# An Antibody Fv Against a DUF2442 Domain: A Case Study in Interface Chemistry

The target is a DUF2442 domain-containing protein from the Terrabacteria group.

Target sequence: MEYLPCVVQALAGDDFTVYAYFSDGSVRRADIKPLIEQGGVFAQLSDEDFFSSRLTVMNGAVAWDVAGNHDETSCVDLDPWNMYETCECVADPLAEDAA

Starting antibody Fv, heavy chain then light chain: VH: DVQLQESGPSLVKPSQTLSLTCSVTGDSISRGIWSWIRKFPGNRLEYMGYVNYFGRTYYNPSLKSRISITRDTSKNQYYLDLNSVTTEDTATYYCANYSLPYWGQGTLVTVSA VL: DIVLTQSPATLSVTPGNSVSLSCRASQSVLNSVHWYQQKSHESPRLLIKYASELESGIPSRFSGSGSGTDFTLSINSVETEDFGMYFCQQQLLRPATFGGGTKLEIK

Here is the predicted structure of the unmutated complex.
């Protein structure tokens, strides 16, 4: 049985980058910097430490727990289907290369 | 060729629970993300929420305390329950695939005393 | 929630002429806007995905453009079957939200 993917893990990268790990084993890389710079709800993520420390997964999606209370209704999140279809599919940044 | 069909009562009294069924043919609801959307008088559309293949749900925060979306994969159906309705919940209710080429035909639900 | 403002609310056009419909978002949604057509007594039909990707089976007279906050649906040489409501939708942030619609009617 084939399942539509959801986000199972989120990892902050450099310079406001997010790696989203999907349930089908694929990894997507999202550049959040343009959204932060263009304002709106993402402007509150402009501090790199805040961006990284509040990044999480809520209800199958990349999210930022901006209130710090784990309330899904007050987080900033990205639609997981949108990320799956529009973000660049990349190699797992945590994959160990036996170098 | 996926088809979605809404069913349920066309009239619900205030304070009651609005309950609808979406029957899906041509694909299994155990795959994908299945949603409810409503259209108010005056053509305003509101996305209500969805259920995914794990049975995990997302609800529009505007409806959080009142909405429940469930499914029965053995019947290939998913369901909407909206509690404590008021006349402001009068709308045409659609079931739809979240990836969005597939919508049901819609069912009008009137909330009236 | 992201507010999508569609203009004009009503657009009257003579068949054969071209039109453009506007959708403006309250904040950037990148290219994550979809366009739907809804005729009377019918369900919505997807026309355009991700601002500019024409959905399979949709006539090539429909096209979309824009990014960020300003999006346009264009219909080249409107046909009588094109009259009805047109909605834009953003799907970048949850919940997905819709514009208020533009009614395309015969002049």
């Amino acid at each position: 049985m084939e399942y539509l993917p959801c986000v199972v893990q989120a990892l902050a990268g450099d310079d406001f980058t997010v790696y989203a790990y999907f349930s089908d084993g694929s990894v997507r890389r999202a550049d959040i910097k343009p959204l932060i710079e263009q304002g709106g709800v993402f402007a509150q993520l402009s501090d790199e430490d805040f961006f990284s420390s509040r990044l999480t997964v809520m209800n199958g999606a990349v999210a930022w727990d901006v209130a710090g209370n784990h309330d899904e209704t007050s987080c900033v999140d990205l639609d997981p289907w949108n990320m799956y279809e529009t973000c660049e599919c990349v190699a797992d940044p945590l994959a160990e290369d036996a170098a | 060729d996926v088809q979605l069909q809404e069913s349920g009562p066309s009239l619900v009294k205030p304070s009651q629970t609005l309950s609808l069924t979406c029957s899906v043919t041509g694909d299994s609801i155990s795959r994908g993300i299945w949603s409810w959307i409503r259209k108010f008088p005056g053509n305003r559309l509101e996305y209500m929420g969805y259920v995914n293949y794990f049975g995990r749900t997302y609800y529009n925060p505007s409806l959080k305390s009142r909405i429940s979306i469930t499914r029965d994969t053995s019947k290939n159906q998913y369901y909407l329950d909206l509690n404590s309705v008021t006349t402001e919940d009068t709308a045409t209710y659609y079931c739809a695939n979240y990836s969005l080429p597939y919508w049901g035909q819609g069912t009008l639900v009137t909330v009236s005393a | 929630d992201i507010v999508l403002t569609q203009s004009p609310a009503t657009l009257s056009v003579t068949p054969g002429n071209s039109v453009s419909l506007s959708c403006r978002a309250s904040q950037s949604v990148l290219n994550s806007v979809h366009w739907y057509q809804q005729k009377s007594h019918e369900s919505p039909r997807l026309l355009i995905k991700y601002a500019s990707e024409l959905e399979s089976g949709i006539p090539s007279r429909f096209s979309g453009s824009g990014s960020g906050t300003d999006f346009t649906l264009s219909i080249n040489s409107v046909e009588t079957e094109d009259f009805g409501m047109y909605f834009c939708q953003q799907q970048l942030l949850r919940p997905a939200t819709f514009g208020g619609g533009t009614k395309l009617e015969i002049k």

Both the structures and the outcomes described here were computed from predicted models, and nothing was measured in a laboratory. Binder residues carry the prefix H: or L: and are numbered sequentially along each chain; residues without a prefix belong to the target.

## The heavy-chain loops and the target's N-terminus

Trial 1 combined H:R31→W, H:Y53→K and H:Y98→R. In the starting design, which served as the first reference, H:R31 in CDR-H1 lay against M1, and H:Y53 in CDR-H2 lay against Y3 and L4. H:Y98 in CDR-H3 hydrogen-bonded to D79 and stacked against D79 and W81. The triple mutant was predicted to bind far more weakly, and the reference stayed in place. The model gave no reliable placement for the new side chains, so their contacts are unknown. An arginine near the acidic D79 is not an obvious mismatch of charge, and with these mutations made together, the loss cannot be assigned to any one of them.

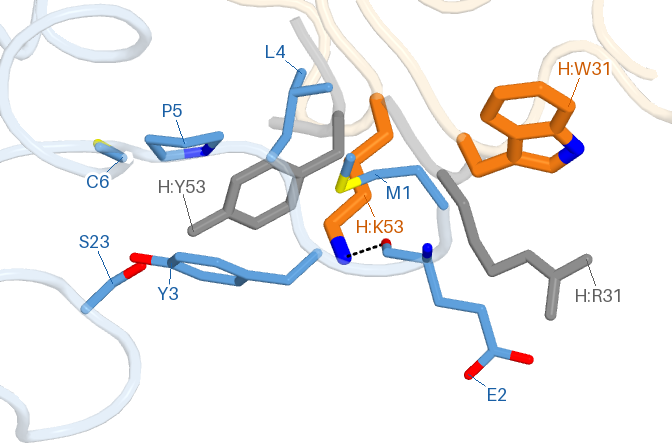
Close-up of H:R31→W and H:Y53→K, with the old side chains in gray, the new ones in orange and target residues including M1, Y3 and L4 in blue. In every panel, a dashed line is a polar contact in that particular model; some don't hold up in repeat predictions, and the text doesn't count them.

## CDR-L3 and its neighbors

Trial 2 made a single mutation in CDR-L3, L:L92→F. The leucine sat against the target's L35 and L78, while its backbone formed a hydrogen bond with the backbone of D79. With phenylalanine there, the modelled interface deteriorated plainly, and the reference was kept. No dependable pose emerged for the new ring. Phenylalanine is as greasy as leucine but larger and flatter, so the likeliest reason is size: the space beside L35 and L78 may suit a compact aliphatic side chain better than an aromatic one.

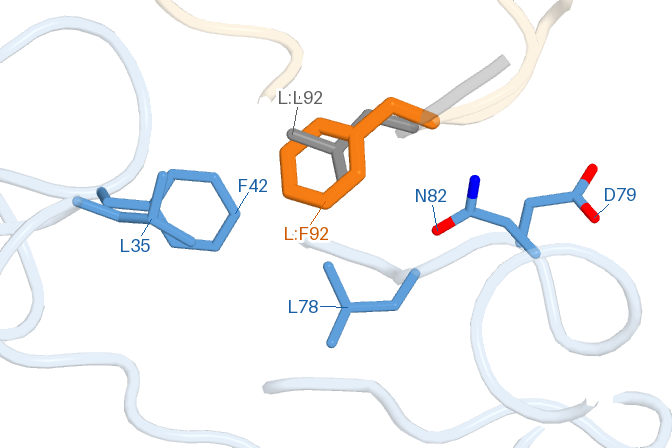
Close-up of L:L92→F beside the target's L35, L78 and D79.

Trial 3 joined H:Y53→F, L:Q91→R and L:L92→R. As before, H:Y53 rested on Y3 and L4, and L:L92 on L35 and L78; L:Q91 used its backbone to hydrogen-bond to N82. The combination was expected to hurt binding badly, and it was not carried forward. None of the replaced residues could be placed with confidence. One plausible contributor is L:L92→R, which would bring a long, charged side chain to a spot lined by the hydrophobic L35 and L78. The trial does not separate that effect from the other mutations.

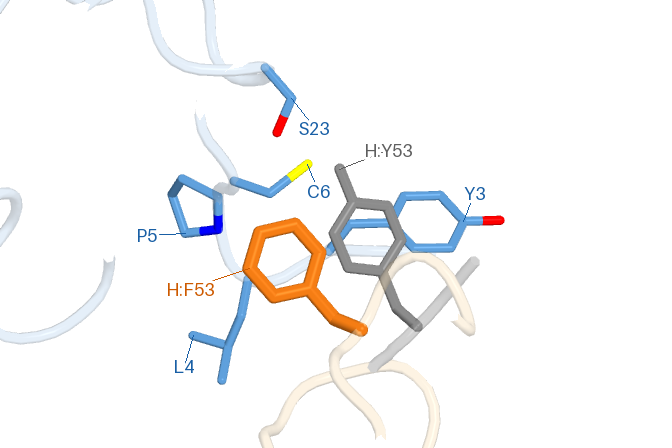
Close-up of H:Y53→F, with the variant laid onto the reference's pose, near the target's Y3, L4 and S23.

Trial 4 returned to the heavy chain with H:Y53→E, H:T57→V and H:Y98→R. The tyrosines had the contacts already described, and H:T57 in CDR-H2 made a backbone hydrogen bond to N59. The computed result was roughly level with the reference, which therefore stayed as it was. H:E53 came only loosely near L4 and S23, and H:V57 was merely close to N59. H:R98, however, formed a salt bridge with D79 and kept its contact with W81. Elsewhere, H:R31 gained contact with Y3 and L:Y50 with N82, while L:R94 lost its hydrogen bond to the backbone of N59. The new charge pairing at D79 may have offset what was given up, though the mutations were not tested apart.

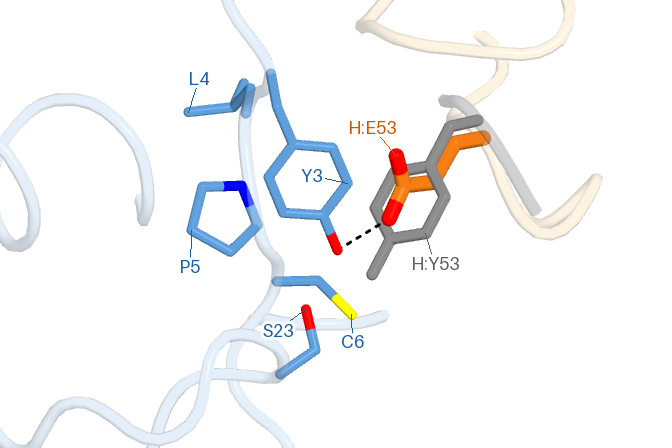
Close-up of H:Y53→E near the target's Y3, L4 and S23.

Trial 5 tested L:Q91→Y on its own. The glutamine's recorded tie to the target was the hydrogen bond from its backbone to N82, a bond that does not depend directly on the side chain. Tyrosine at this position was predicted to bind more weakly, a plain loss, and the reference was retained. The ring had no trustworthy placement. Its bulk is the simplest explanation, since a large side chain could disturb the close approach of the loop backbone to N82.

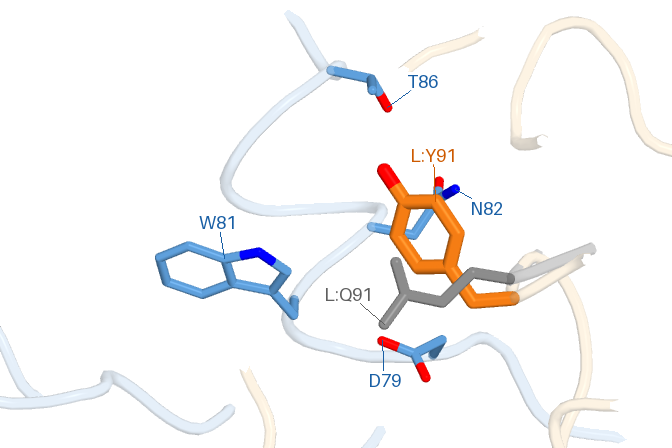
Close-up of L:Q91→Y beside the target's D79, W81 and N82.

Trial 6 changed L:R94→K, also in CDR-L3. The arginine was the most richly connected residue of the loop. Its side chain formed a salt bridge with D77 and hydrogen-bonded to the backbone of N59; its own backbone hydrogen-bonded to D77; and it lay against D77, D79 and P80. Despite the preserved positive charge, the modelled interface deteriorated severely, and the mutation was dropped. The lysine's pose was unreliable. Arginine carries a broad, flat charged group able to make several hydrogen bonds at once, whereas lysine ends in a single amine, so charge alone was probably not enough here.

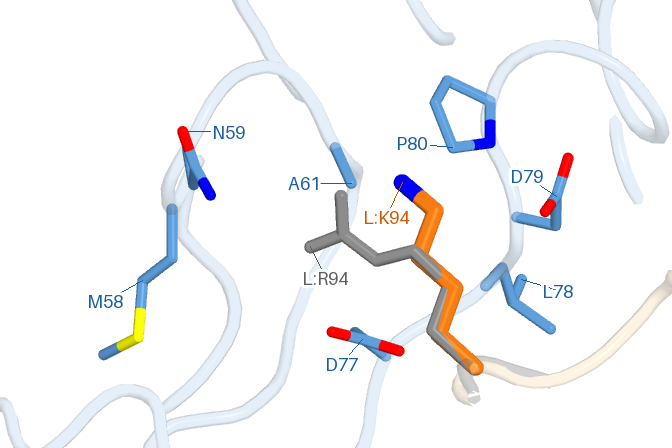
Close-up of L:R94→K, with the variant laid onto the reference's pose, near the target's N59, D77, D79 and P80.

## CDR-H2 and the light-chain flank

Trial 7 replaced a polar residue of CDR-H2 with a hydrophobic one, H:N52→L. The asparagine had been only marginally close to C6. The variant was predicted to bind more tightly, a plain gain, and it became the new reference. The leucine itself made no lasting contact with the target. The additions were at other residues: H:R31 now also touched Y3, the side chain of H:Y53 hydrogen-bonded to the backbone of C6, and L:Q91 lay against D79. The benefit is therefore perhaps indirect, and the contacts do not show how the leucine produced it.

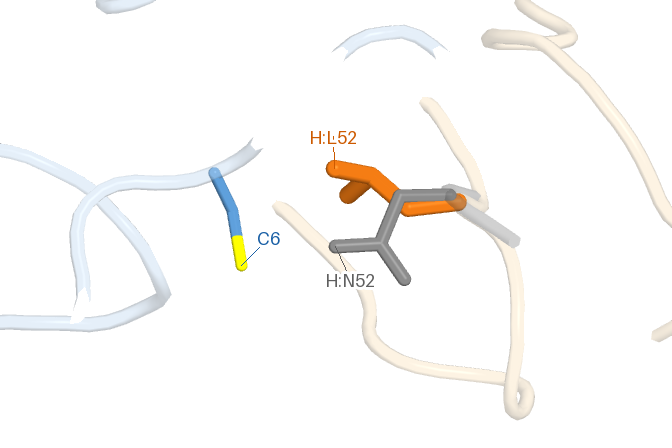
Close-up of H:N52→L near the target's C6.

Trial 8 joined H:D27→P, L:Y50→N and L:L93→S. H:D27 in CDR-H1 was barely within reach of M1. L:Y50 in CDR-L2 hydrogen-bonded to E85 and rested on E85 and T86, and L:L93 in CDR-L3 covered F42. Overall the modelled interface was about as good as before, so the reference did not change. H:P27 had no steady contact, and L:N50 only skirted N82 and T86. L:S93 still touched F42, and its side chain added a hydrogen bond to the backbone of D77. L:R94 gained contact with P80, but H:R31 let go of Y3 and the backbone of L:91 no longer bonded to N82. Small polar gains may have balanced the lost tyrosine contacts, but the trial cannot divide the credit.

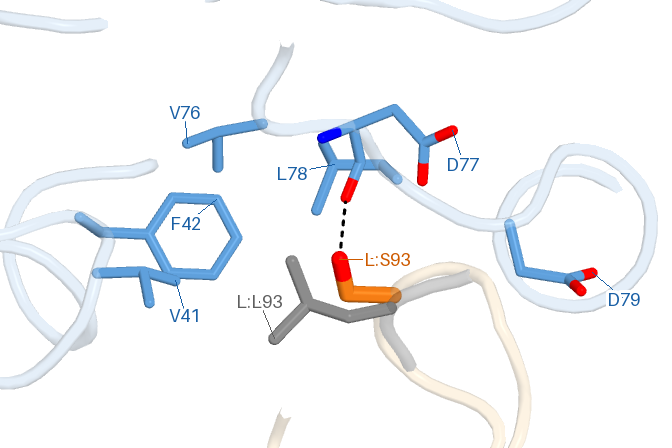
Close-up of L:L93→S beside the target's F42, D77 and L78.

## Position L:91 and the surrounding rim

Trial 9 came back to CDR-L3 with L:Q91→N, which shortens the side chain but keeps its amide. In the reference, the glutamine touched D79 and its backbone hydrogen-bonded to N82. The modelled interface improved plainly, and the asparagine was carried forward in a new reference. It kept the backbone bond to N82, added a hydrogen bond from its side chain to the same residue and lay against it, while the contact with D79 was no longer seen. The shorter amide probably suits the polar N82 at this close range.

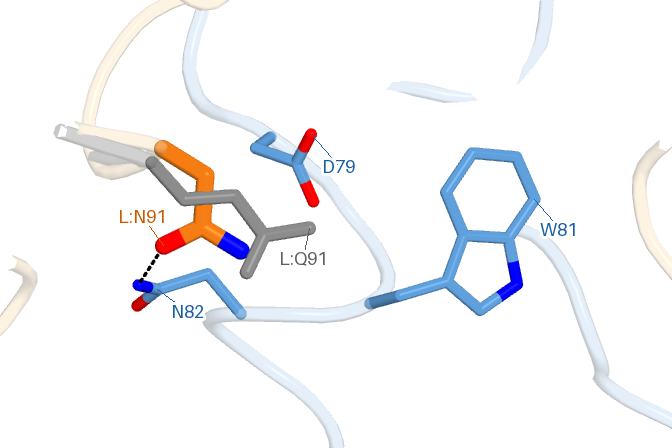
Close-up of L:Q91→N beside the target's D79, W81 and N82.

Trial 10 placed a charge in CDR-L1 with L:L30→D. The leucine had been in contact with L35, one hydrophobic side chain against another. The change was expected to make little difference, and the reference stood. The aspartate was only loosely near L35. Swapping a greasy contact for a charged group would often be costly, so the level result suggests that this contact contributed little to the predicted binding.

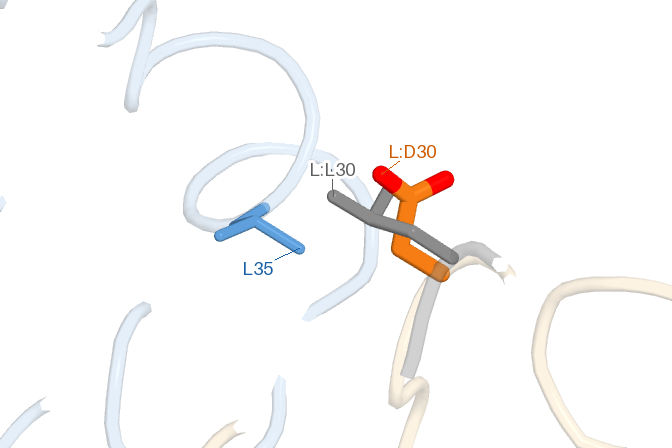
Close-up of L:L30→D near the target's L35.

Trial 11 cut a large side chain down to a small one, H:Y53→S. In the reference, the tyrosine rested on Y3 and C6 and hydrogen-bonded to S23. Predicted binding was about the same, and the reference was kept. The serine side chain hydrogen-bonded to the backbone of L4 and touched that residue. Around it, H:F54 reached Y3, H:R56 reached C6 and H:S99 met W81, while H:K64 lost its contact with E72. Contacts made by neighboring residues may have made up for the missing ring.

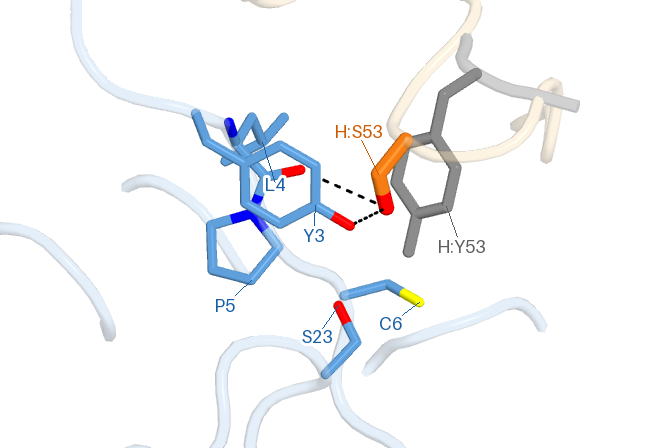
Close-up of H:Y53→S near the target's Y3, L4, C6 and S23.

Trial 12 grouped H:Y53→F, L:S28→Q and L:N91→D. H:Y53 had the contacts just described. L:S28 in CDR-L1 hydrogen-bonded to Q38 and lay against it, and L:N91 held N82 through both backbone and side chain. The combination was predicted to bind far more weakly and was set aside. None of the new residues had a dependable pose. One possible factor is L:N91→D, which would put a negative charge in the neighborhood of the acidic D79, but the other mutations may share the blame.

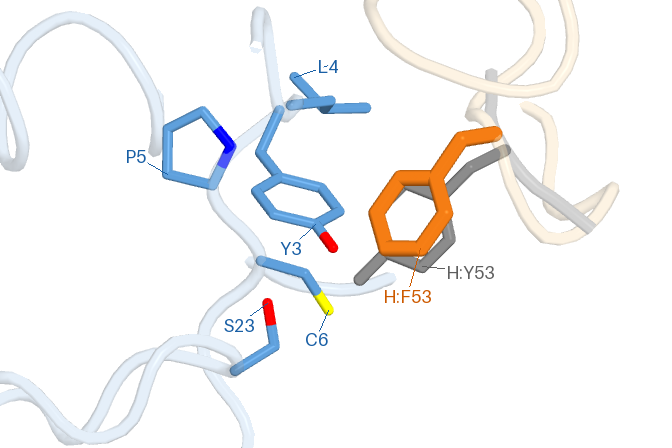
Close-up of H:Y53→F near the target's Y3, L4, C6 and S23.

Trial 13 tested L:Y50→R in CDR-L2. The tyrosine hydrogen-bonded to E85 and rested on E85 and T86. Arginine there was expected to hurt, by a plain margin, so the reference stayed. The new side chain did form a salt bridge with E85, but the contact with T86 was gone, and the backbone of L:N91 lost its hydrogen bond to N82. The contacts do not settle the cause, because trial 8 gave up the same backbone bond and held level. What they do show is that pairing opposite charges did not by itself secure an improvement.

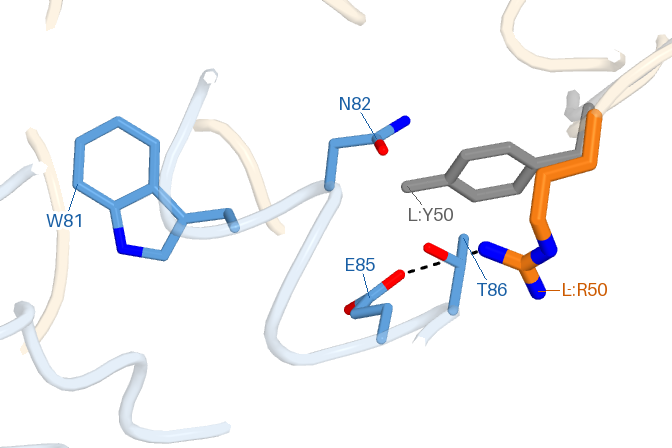
Close-up of L:Y50→R beside the target's N82, E85 and T86.

Trial 14 combined H:Y50→T, L:N91→G and L:L93→N. H:Y50 in CDR-H2 lay against W81, L:N91 gripped N82, and L:L93 covered F42. The modelled interface deteriorated sharply, and the reference was unchanged. The new residues could not be placed reliably. Glycine has no side chain with which to hydrogen-bond to N82, which may be part of the loss; the trial leaves the shares of the other mutations open.

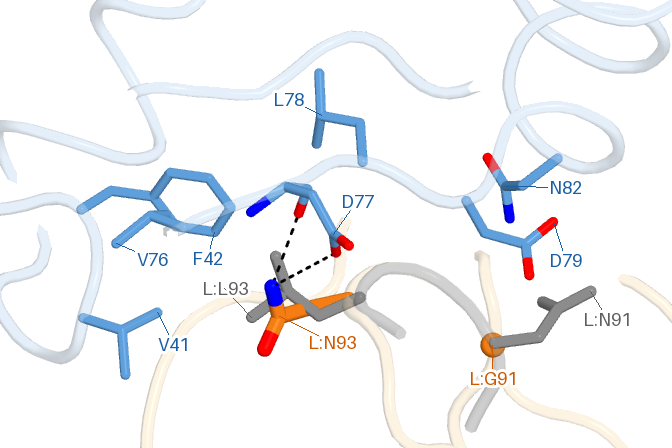
Close-up of L:N91→G and L:L93→N beside the target's F42, D77 and N82.

Trial 15 made a very small change in CDR-L1, L:S32→T. The serine hydrogen-bonded to N82. Threonine was nevertheless predicted to bind far more weakly, and the reference held. Its pose was uncertain. Threonine keeps the hydroxyl group and adds a methyl, so the likeliest problem is that extra bulk rather than any loss of polarity.

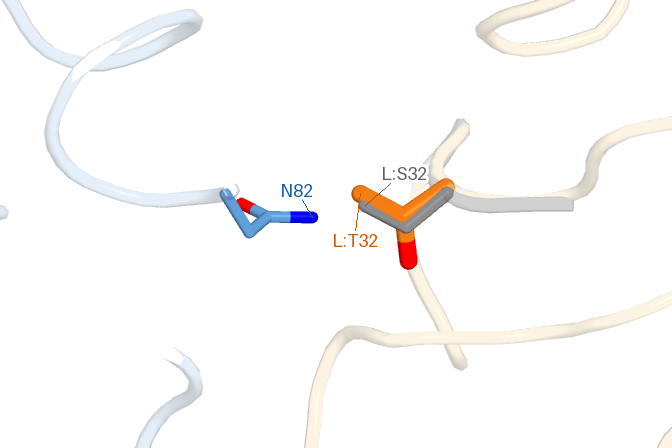
Close-up of L:S32→T beside the target's N82.

## CDR-H1, CDR-H2 and the tip of CDR-H3

Trial 16 joined H:I33→T, H:F54→Y and H:T57→I. The isoleucine, in CDR-H1, touched L4 and W81. In CDR-H2, H:F54 had no steady contact in the reference, and H:T57 was only just near N59. Together the mutations were expected to help, a plain gain, and they formed the new reference. H:T33 kept L4 but gave up W81, H:Y54 still had no steady contact, and H:I57 remained at the edge of N59. H:S99 gained contact with W81, while H:K64 lost E72. These modest shifts do not really explain the improvement, and no single mutation can claim it.

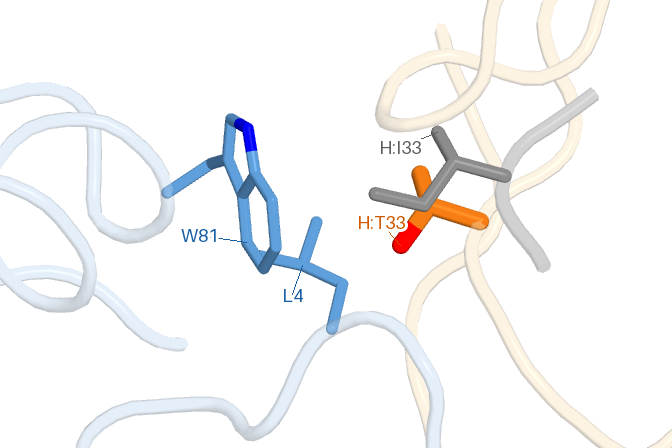
Close-up of H:I33→T beside the target's L4 and W81.

Trial 17 trimmed CDR-H1 with H:R31→S. The arginine lay against M1 and Y3. Removing its long, charged side chain left the modelled interface essentially unchanged, and the reference was not replaced. The serine was only marginally near M1, E2 and Y3, while H:R56 gained contact with C6. The arginine's contacts here were probably worth little, or were made good by that neighbor.

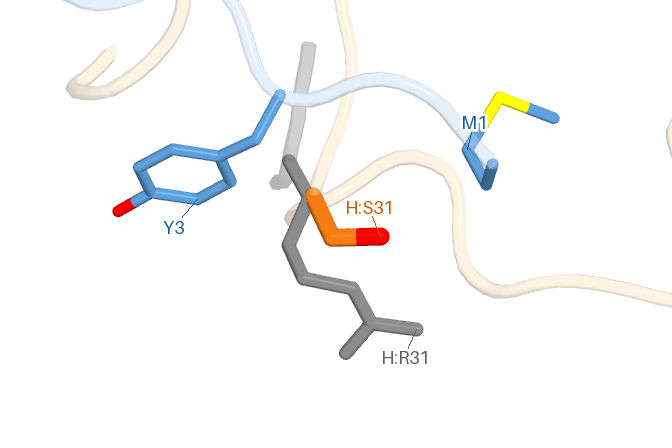
Close-up of H:R31→S near the target's M1 and Y3.

Trial 18 combined H:I57→T, H:S99→P and L:N91→D. H:I57 was barely near N59, H:S99 touched W81, and L:N91 held N82 through backbone and side chain. The variant was predicted to bind far more weakly, and the reference remained. H:T57 and H:P99 kept much the same contacts as their predecessors. L:D91 even preserved the bonds to N82, but its negative charge now sat close to that of D79, and L:Y50 lost its contacts with E85. Repulsion between like charges is a reasonable suspect, though not an isolated one.

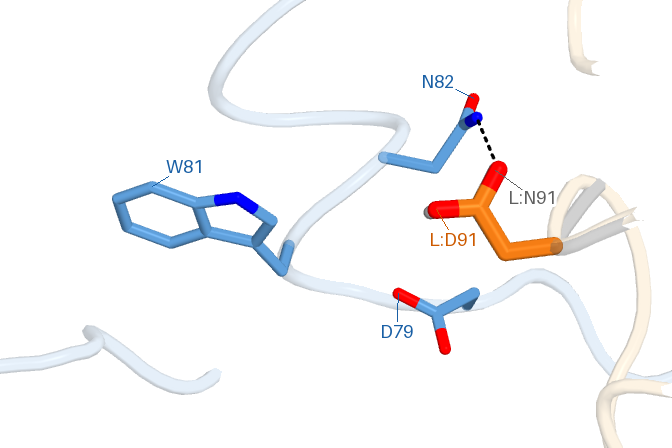
Close-up of L:N91→D beside the target's D79, W81 and N82.

The best design overall was thus the one formed in trial 16. It carries H:I33→T, H:N52→L, H:F54→Y, H:T57→I and L:Q91→N, and is predicted to bind far more tightly than the starting Fv.

Final design, heavy chain then light chain: VH: DVQLQESGPSLVKPSQTLSLTCSVTGDSISRGTWSWIRKFPGNRLEYMGYVLYYGRIYYNPSLKSRISITRDTSKNQYYLDLNSVTTEDTATYYCANYSLPYWGQGTLVTVSA VL: DIVLTQSPATLSVTPGNSVSLSCRASQSVLNSVHWYQQKSHESPRLLIKYASELESGIPSRFSGSGSGTDFTLSINSVETEDFGMYFCQQNLLRPATFGGGTKLEIK

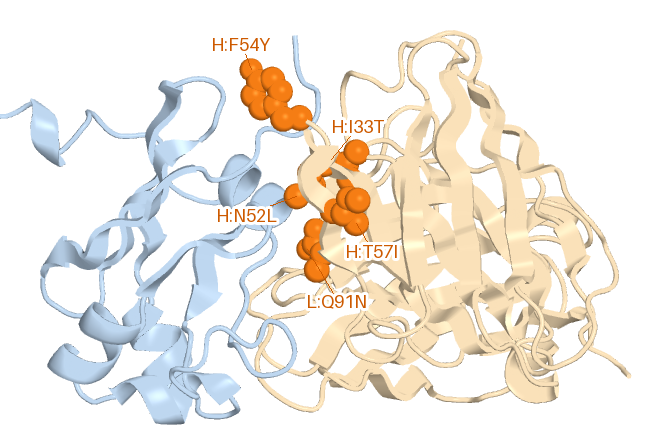
The whole final complex, with the target in pale blue, the binder in pale orange and the side chains that differ from the start shown as orange spheres.

## What this target wants from a binder

The predictions favor a light chain that fits closely around N82, D77 and D79. At L:94 they favor arginine, whose charge and broad hydrogen-bonding group serve D77 and the backbone of N59; lysine was a poor substitute. At L:92 they favor a compact hydrophobic residue against L35 and L78, since phenylalanine hurt and arginine appeared only in a combination that failed. L:91 wants a short amide facing N82. Tyrosine hurt there, and arginine, glycine and aspartate each belonged to combinations that fared far worse. L:32 wants a small hydroxyl residue, serine rather than threonine.

Other positions look more forgiving. L:30 accepted aspartate, H:31 accepted serine, and H:53 accepted serine alone and glutamate in company. At L:50, tyrosine was favored over arginine, but asparagine held level within a combination. H:98 remains unsettled, because arginine appeared in one level combination and one that failed.

On the heavy chain, leucine at H:52 is favored even without direct contact, as is the set of threonine at H:33, tyrosine at H:54 and isoleucine at H:57, whose separate effects are unknown. The predictions advise against added bulk at L:32, L:91 and L:92 and, more tentatively, against a negative charge near D79. They also caution against counting on a new salt bridge alone: one at E85 came with a weaker predicted interface.